Biochemist: The target is a GNAT family N-acetyltransferase from an unclassified Boseongicola: MHSSRPVSFAGADRLIVPWVAQRIGMAPEDFRECTAMGVRMGDELLCGVVFNEFRPARFGSSMQATIVQERPGWATRTTLRDMFRYPFEQMGVVRLWVSTSRRNRRARRLAERLGFRLEGVARRAWDGQTDAHILSMFPEECRWTDRGRGQENGKEVRAEAA

The starting binder is a nanobody: QVQLVETGGGLVQPGGSLRLSCAASGFTFSSSIMGWARQVPGKGLEWVSYIDSDGLKLYQDSVKGRFTISRDNAKSTVYLQMNSLKPEDTAVYYCATIEYGPGGEPSDFSWGQGTQVTVSS

Backbone model:
Amino acid sequence: MHSSRPVSFAGADRLIVPWVAQRIGMAPEDFRECTAMGVRMGDELLCGVVFNEFRPARFGSSMQATIVQERPGWATRTTLRDMFRYPFEQMGVVRLWVSTSRRNRRARRLAERLGFRLEGVARRAWDGQTDAHILSMFPEECRWTDRGRGQENGKEVRAEAA
Amino acid sequence: QVQLVETGGGLVQPGGSLRLSCAASGFTFSSSIMGWARQVPGKGLEWVSYIDSDGLKLYQDSVKGRFTISRDNAKSTVYLQMNSLKPEDTAVYYCATIEYGPGGEPSDFSWGQGTQVTVSS
Repeated sequence: MHSSRPVSFAGADRLIVPWVAQRIGMAPEDFRECTAMGVRMGDELLCGVVFNEFRPARFGSSMQATIVQERPGWATRTTLRDMFRYPFEQMGVVRLWVSTSRRNRRARRLAERLGFRLEGVARRAWDGQTDAHILSMFPEECRWTDRGRGQENGKEVRAEAA
Repeated sequence: QVQLVETGGGLVQPGGSLRLSCAASGFTFSSSIMGWARQVPGKGLEWVSYIDSDGLKLYQDSVKGRFTISRDNAKSTVYLQMNSLKPEDTAVYYCATIEYGPGGEPSDFSWGQGTQVTVSS
């Protein structure tokens, strides 16, 4: 099979979840209730993402993502839009967050390039010994979905009474 | 009744190659997820590679670049080409398929009898 561009997909959680888990040193069952998406080029997986820790609340819900990049080139406008539409549009969360070992500069840089901002440090939270960096993103900050893009592109500054 | 029969194991020197085959029957092969797992001596069962019905291939990190999974739907057969074999690849290799229940949830894994691969000088 020949494909010249990356394509996002869903419905393969039984494959993606164990793959992501193995890459980060985690047991697949530790994600518990989760949903996965992938980005492929032909028969090769370029990136996998697991969404879990959905926390519904009266004032807004949140969700965790775990993103594993197998190789660069997966992140296009279309694949990122599809990836972020799930939490922000389909699930309607007000906060999406990611966690990485404080020692993993590459993962933190990827998260920042995607639009996540450092929120804090969770002491010992990575593996019981290592601190985790927590980065988060709100739907209005996400430049990959129409909501974020529409707010950013059409905004006009006016001197008006509040 | 699902049947999975592995062949192609054997003894090989480090750096060598083997090709495993798994003949499948008793289910709709072309729409199934097929894969390989292995039982390493002194360790539990671990997945090695999976291939879905659309041809998406996934590999355990330790075998990526050395192993290639493939399928032939006309022959209801899945293959594992194993190159650059290392002593740590020594294991019983099992063919597996995932079966889905009426609601689309996985119901069971079905496994073959296994084939021994030994990598030793």

Where do they meet?

Structural biologist: Numbering each chain sequentially, without an antibody scheme, binder Ile33 in CDR1 and Tyr50, Asp52, Leu56 and Leu58 in CDR2 cover a largely hydrophobic patch of target Phe9, Leu15, Trp19 and Leu45. The framework reaches target Gln22, Arg23 and Glu70, while Ile98 in CDR3 meets target Arg14. All structures and effects here come from comparing computed models, not from measurement.

Biochemist: What are Tyr50Met and Pro106Glu likely to do to binding?

Structural biologist: Likely enhance it. Met50 keeps the contact with target Leu15 and adds Pro18, so a flexible, nonpolar side chain may suit this helix. In CDR3, Glu106 gives up proline's faint contact with target Arg14. Neither swap is isolated, and both pass into the parent, the best design so far.

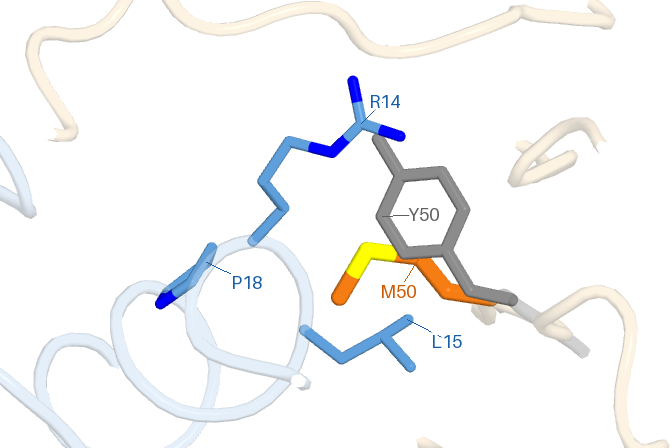
Tyr50Met beside target Arg14, Leu15 and Pro18, with the old side chain gray, the new one orange and target residues blue. Dashes in these pictures mark polar contacts in a single prediction; only those that persist from model to model count as bonds in the text.

Biochemist: Do Ile98Trp and Glu106Trp disrupt association with the target?

Structural biologist: Yes, severely, in the prediction. Trp98 only grazes target Arg14, as isoleucine does in the parent, and Trp106 finds no lasting partner. These contacts don't explain so large a drop. The parent stays.

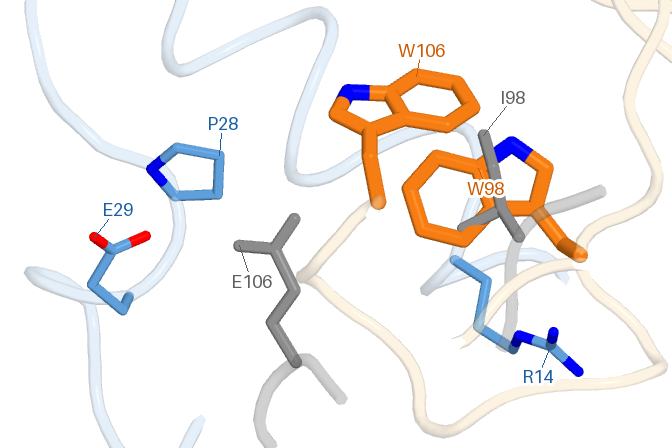
Ile98Trp and Glu106Trp with target Arg14, Pro28 and Glu29.

Biochemist: How does the Gly55Tyr, Tyr59His and Ile98Phe mutant compare with the parent in affinity?

Structural biologist: It is predicted to fall far short. In the parent, Gly55 lies beside target Asp43, and the Tyr59 backbone hydrogen-bonds to target Arg23. The mutant cannot be placed reliably, so I can't say which swap is responsible.

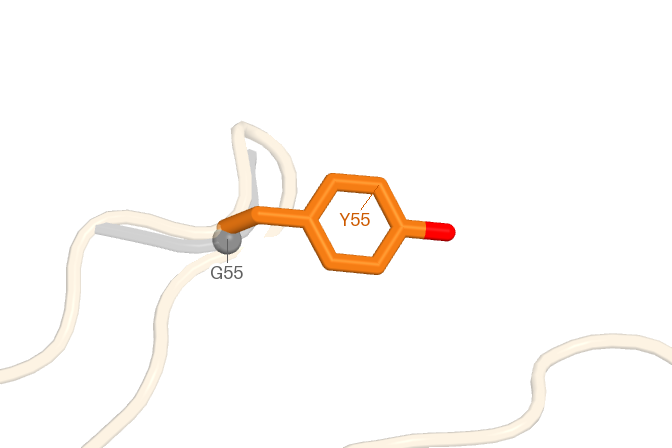
Gly55Tyr, with no target residue near enough to draw.

Biochemist: How do Asp52Ala and Gly55Asn look for binding?

Structural biologist: Promising: modelled binding improves, and both are kept. Ala52 retains little contact with target Leu15, but Asn55 hydrogen-bonds to target Asp43. Binder Asp54 gains a salt bridge with target Arg40, while binder Lys57 loses its bridge to Asp43. An amide donating to that carboxylate plausibly helps, as might removing a charge beside the leucine.

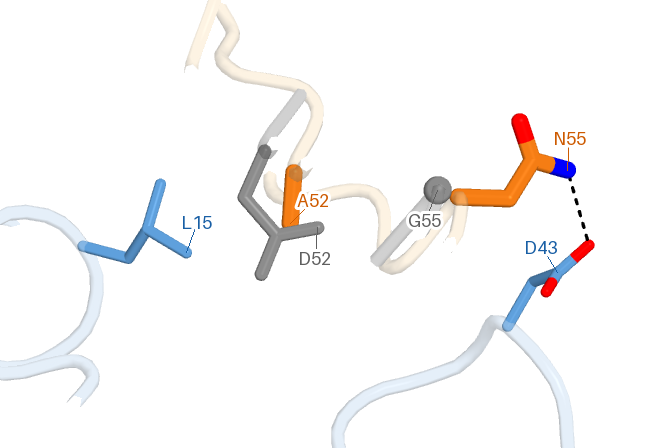
Gly55Asn and Asp52Ala with target Leu15 and Asp43.

Biochemist: Do Ile33Leu and Glu106Pro make a better or a worse binder?

Structural biologist: A worse one, by prediction, so neither is kept. Leu33 rests on target Leu15 just as isoleucine does, Pro106 brushes target Arg14, and framework Trp47 picks up target Pro18. Nothing there clearly accounts for the decline.

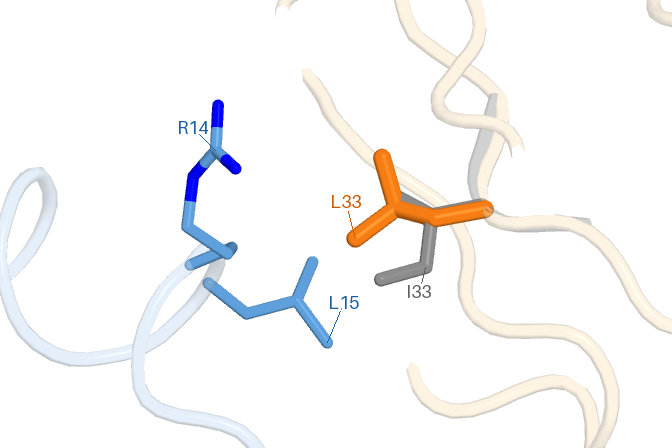
Ile33Leu beside target Arg14 and Leu15.

Biochemist: What are the reversions Met50Tyr and Asn55Gly likely to do to binding?

Structural biologist: Likely diminish it. Tyr50 still meets target Leu15, but glycine has no side chain to hydrogen-bond with target Asp43. Binder Lys57 recovers its salt bridge there, apparently without making up the difference. The parent keeps Met50 and Asn55.

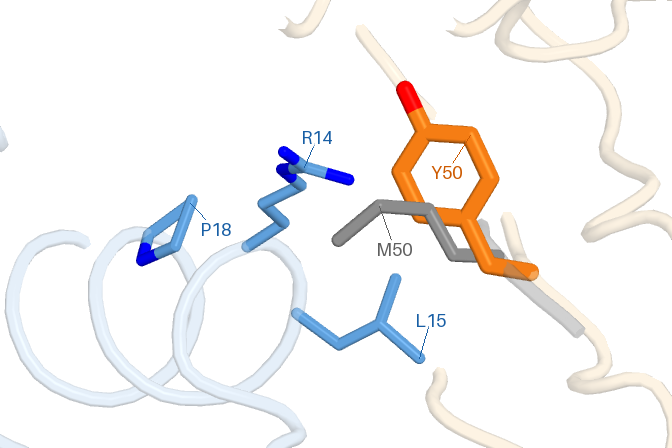
Met50Tyr beside target Arg14, Leu15 and Pro18.

Biochemist: Do Leu58Ser and Glu106Arg disrupt association?

Structural biologist: Yes, predicted association weakens. Leu58 spans target Leu15, Trp19 and Leu45, whereas the small, polar serine misses Leu45. Binder Ile33 also loses target Leu15, and binder Asn55 loses target Asp43. Arg106 has no stable partner, so I suspect poorer filling of the hydrophobic patch.

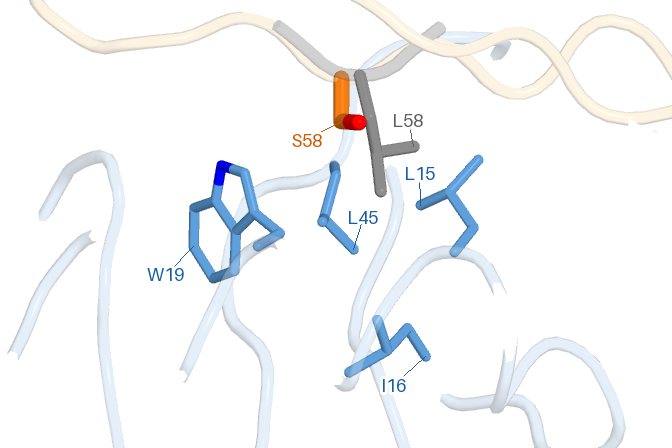
Leu58Ser among target Leu15, Ile16, Trp19 and Leu45.

Biochemist: How does the mutant with Asn55His, Leu56Tyr and Ile98Glu compare with the parent?

Structural biologist: Its computed affinity falls far short. The parent's Leu56 nestles among target Phe9, Arg40, Glu44 and Leu45, next to the Asn55 hydrogen bond. Tyrosine might be too bulky there, but with no trustworthy arrangement for the mutant, that remains a guess.

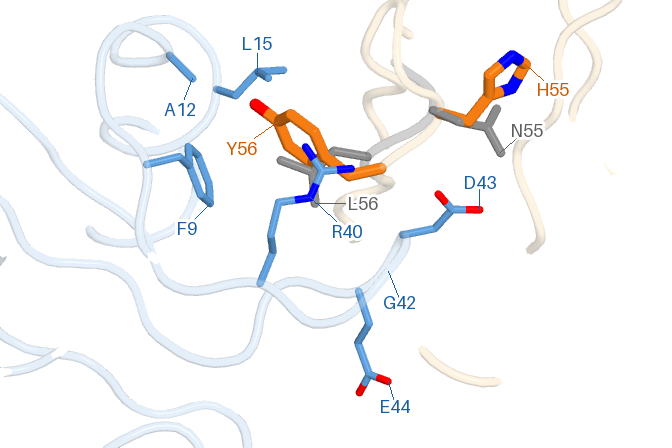
Leu56Tyr and Asn55His overlaid on the parent's pose, near target Phe9, Leu15, Arg40, Asp43 and Glu44.

Biochemist: How do Ile98Met, Tyr100Asp and Glu106Pro look for binding?

Structural biologist: Promising: predicted binding improves, and this becomes the parent. Met98 settles against target Arg14, Asp100 just reaches that arginine, and Pro106 meets target Glu29, where neither Tyr100 nor Glu106 holds a contact. An acid near arginine may be favorable. However, the whole binder shifts, bringing its Met50 onto target Trp19 and its Leu56 onto target Leu15 while its Tyr59 releases target Arg23, so no single swap gets the credit.

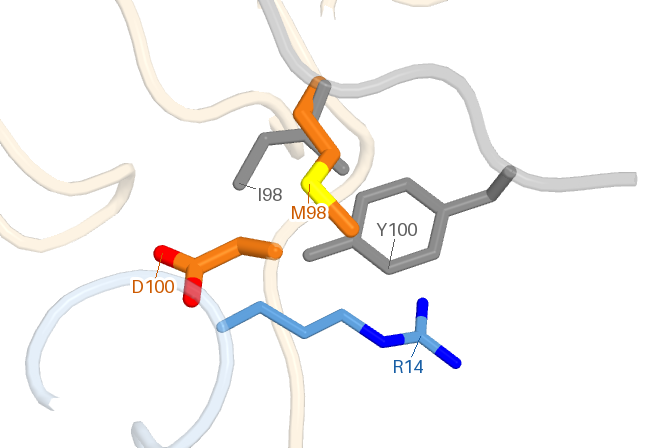
Tyr100Asp and Ile98Met near target Arg14, with the old binder overlaid on the new pose.

Biochemist: Do Leu58Gly and Asp100Tyr make a better or a worse binder?

Structural biologist: A far worse one in the model. Gly58 loses target Leu45 and only skims Leu15 and Trp19, and binder Ile33 and Met50 also lose contacts with that patch. Tyr100 does lie against target Arg14, but the gap left by leucine probably matters more.

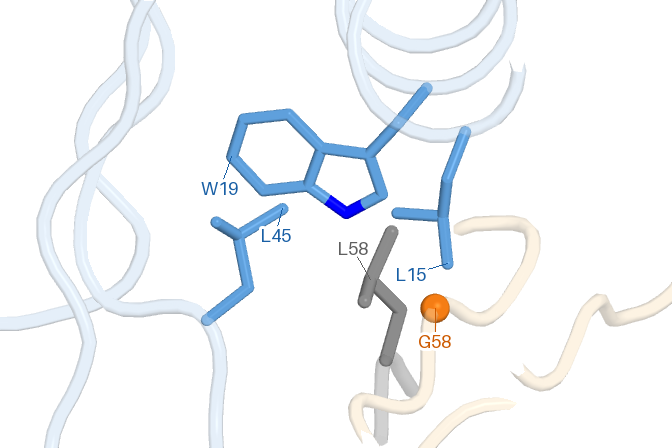
Leu58Gly with target Leu15, Trp19 and Leu45.

Biochemist: What are Asp54Tyr, Tyr59Glu and Ser107Pro likely to do to binding?

Structural biologist: Likely diminish it greatly. Tyr54 cannot keep aspartate's salt bridge with target Arg40, Glu59 could put an acid near target Glu70, and Pro107 could constrain CDR3. Those are inferences from the parent, since the mutant's placement is uncertain.

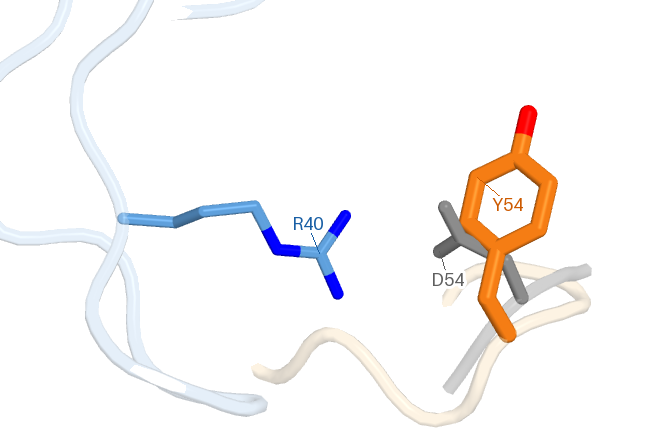
Asp54Tyr overlaid on the parent's pose beside target Arg40.

Biochemist: Do Met50Ile, Leu58Val and Gly101Ser disrupt association?

Structural biologist: Yes, the predicted disruption is large. Val58 keeps leucine's partners, and Ile50 trades target Trp19 for Pro18. In CDR3, Ser101 loses the backbone hydrogen bonds that glycine makes with target Asp13 and Arg14. Glycine may permit a loop shape that serine resists, though the other swaps could contribute.

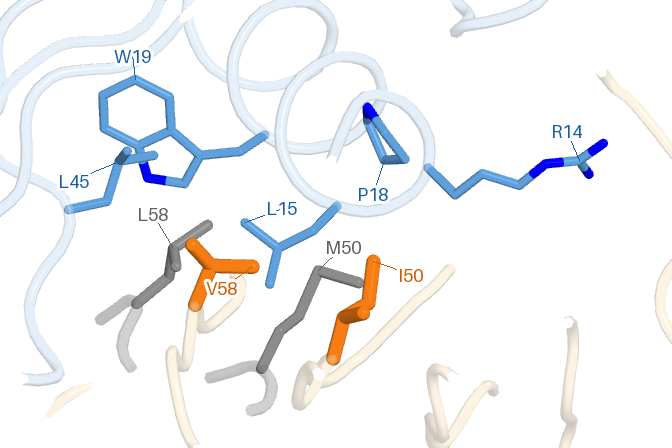
Leu58Val and Met50Ile with target Arg14, Leu15, Pro18, Trp19 and Leu45.

Biochemist: How does the Gly103Lys and Pro106His mutant compare with the parent?

Structural biologist: Its expected affinity is far lower. The Gly103 backbone hydrogen-bonds to target Asp13 and Pro106 leans on target Glu29, but neither replacement holds on to the target. Again, the loop may depend on glycine's backbone freedom.

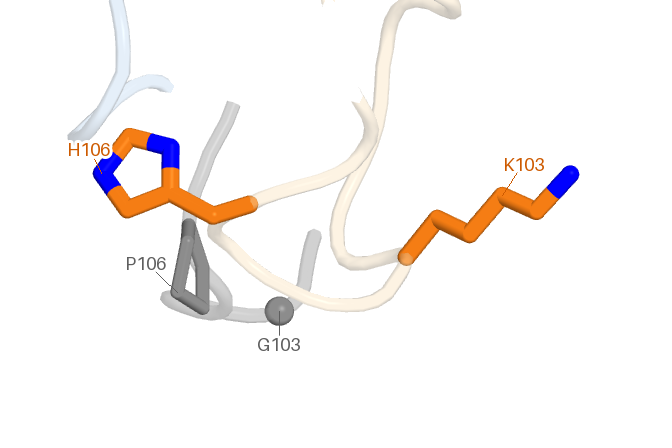
Gly103Lys and Pro106His, with the old binder overlaid on the new pose and no target residue near enough to draw.

Biochemist: How do Asp54Ser and Asp100Glu look for binding?

Structural biologist: Poor; modelled binding deteriorates. Ser54 hydrogen-bonds to target Arg40 in place of the salt bridge, while Glu100 stays at the fringe of target Arg14. That suggests the charge at 54 matters, although binder Ile33, Trp47 and Met50 lose contacts too.

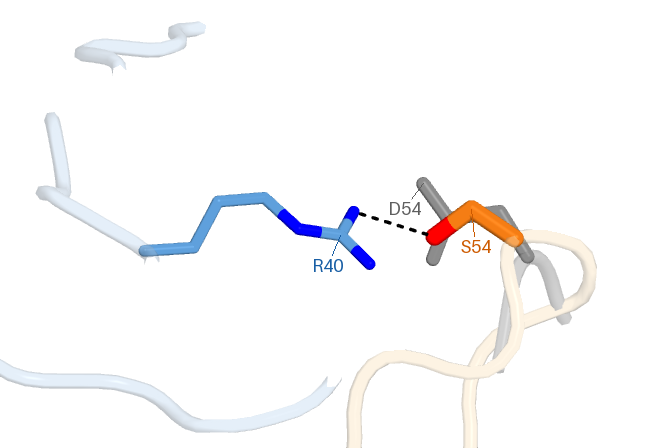
Asp54Ser beside target Arg40.

Biochemist: Do Ala52Phe and Asn55Gly make a better or a worse binder?

Structural biologist: Much worse, by prediction. Glycine removes the amide that bonds to target Asp43, and phenylalanine might crowd target Leu15, which alanine just reaches. There is no dependable structure of the mutant complex to confirm either idea.

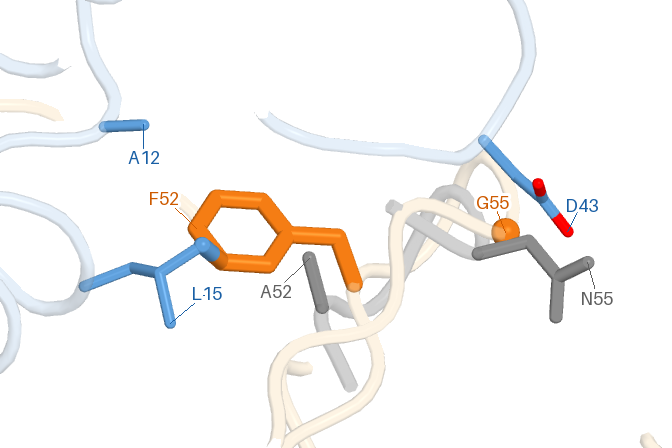
Ala52Phe and Asn55Gly with target Ala12, Leu15 and Asp43.

Biochemist: What are Leu56Val, Ser107Gly and Phe109Gln likely to do to binding?

Structural biologist: Likely diminish it sharply. The shorter Val56 keeps target Arg40 and Leu45 but loses Phe9, Leu15, Asp43 and Glu44. Gln109 gives up phenylalanine's contact with target Pro18, and binder Gly101 loses its backbone bonds. Position 107 has no steady partner either way, so lost nonpolar packing is a reasonable suspect.

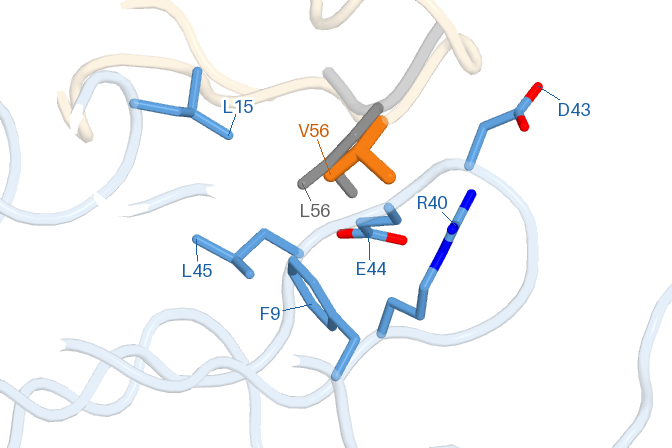
Leu56Val among target Phe9, Leu15, Arg40, Asp43, Glu44 and Leu45.

Biochemist: Do Asn55His and Pro106Tyr disrupt association?

Structural biologist: No, predicted association is about the same, and the parent stays. His55 loses the hydrogen bond to target Asp43, and binder Pro102 loses its bond to target Arg14. Tyr106 leaves target Glu29 and spreads over Asp13, Arg14, Val17, Pro18 and Cys34. Gains and losses may cancel.

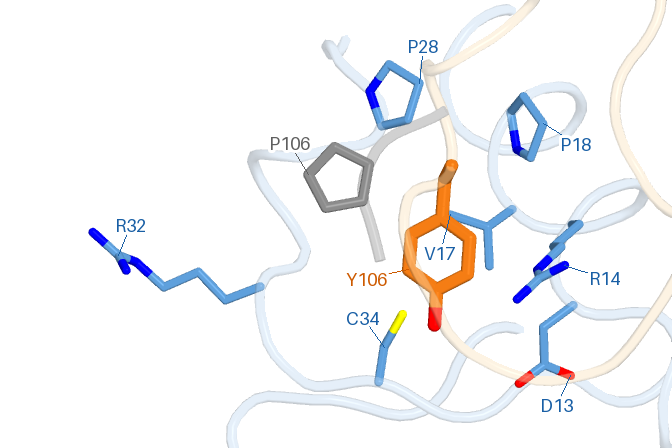
Pro106Tyr with target Asp13, Arg14, Val17, Pro18 and Cys34.

Biochemist: Which design is best overall?

Structural biologist: The current parent, carrying Tyr50Met, Asp52Ala, Gly55Asn, Ile98Met and Tyr100Asp, with proline restored at 106. Its interface is confidently modelled, and it is predicted to bind far better than the start: QVQLVETGGGLVQPGGSLRLSCAASGFTFSSSIMGWARQVPGKGLEWVSMIASDNLKLYQDSVKGRFTISRDNAKSTVYLQMNSLKPEDTAVYYCATMEDGPGGEPSDFSWGQGTQVTVSS

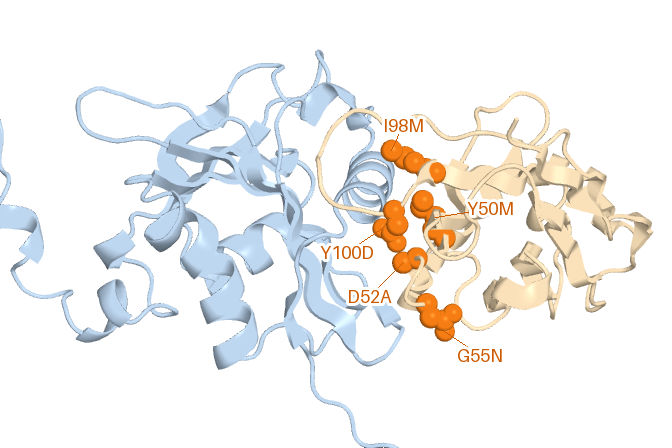
The final complex, with the target pale blue, the binder pale orange and side chains that differ from the start as orange spheres.

Biochemist: What does this target want from a binder?

Structural biologist: The predictions favor nonpolar cover over target Phe9, Leu15, Trp19 and Leu45, supplied by binder Leu56 and Leu58 with Ile33, Trp47 and Met50, and a small residue at 52. Around that core they favor polar partners: binder Asp54 for target Arg40, binder Asn55 for target Asp43, and binder Lys64 for target Glu70. In CDR3, they favor Met98 and Asp100 near target Arg14, glycines at 101 and 103 for backbone hydrogen bonds, and Phe109 against target Pro18. Histidine at 55 with tyrosine at 106 is a comparable alternative.

They argue against shrinking either leucine, removing the acid at 54, replacing those glycines, or putting aromatic bulk at 52, 56 or 98. Since every mutant combines swaps, each preference for a single position remains an inference.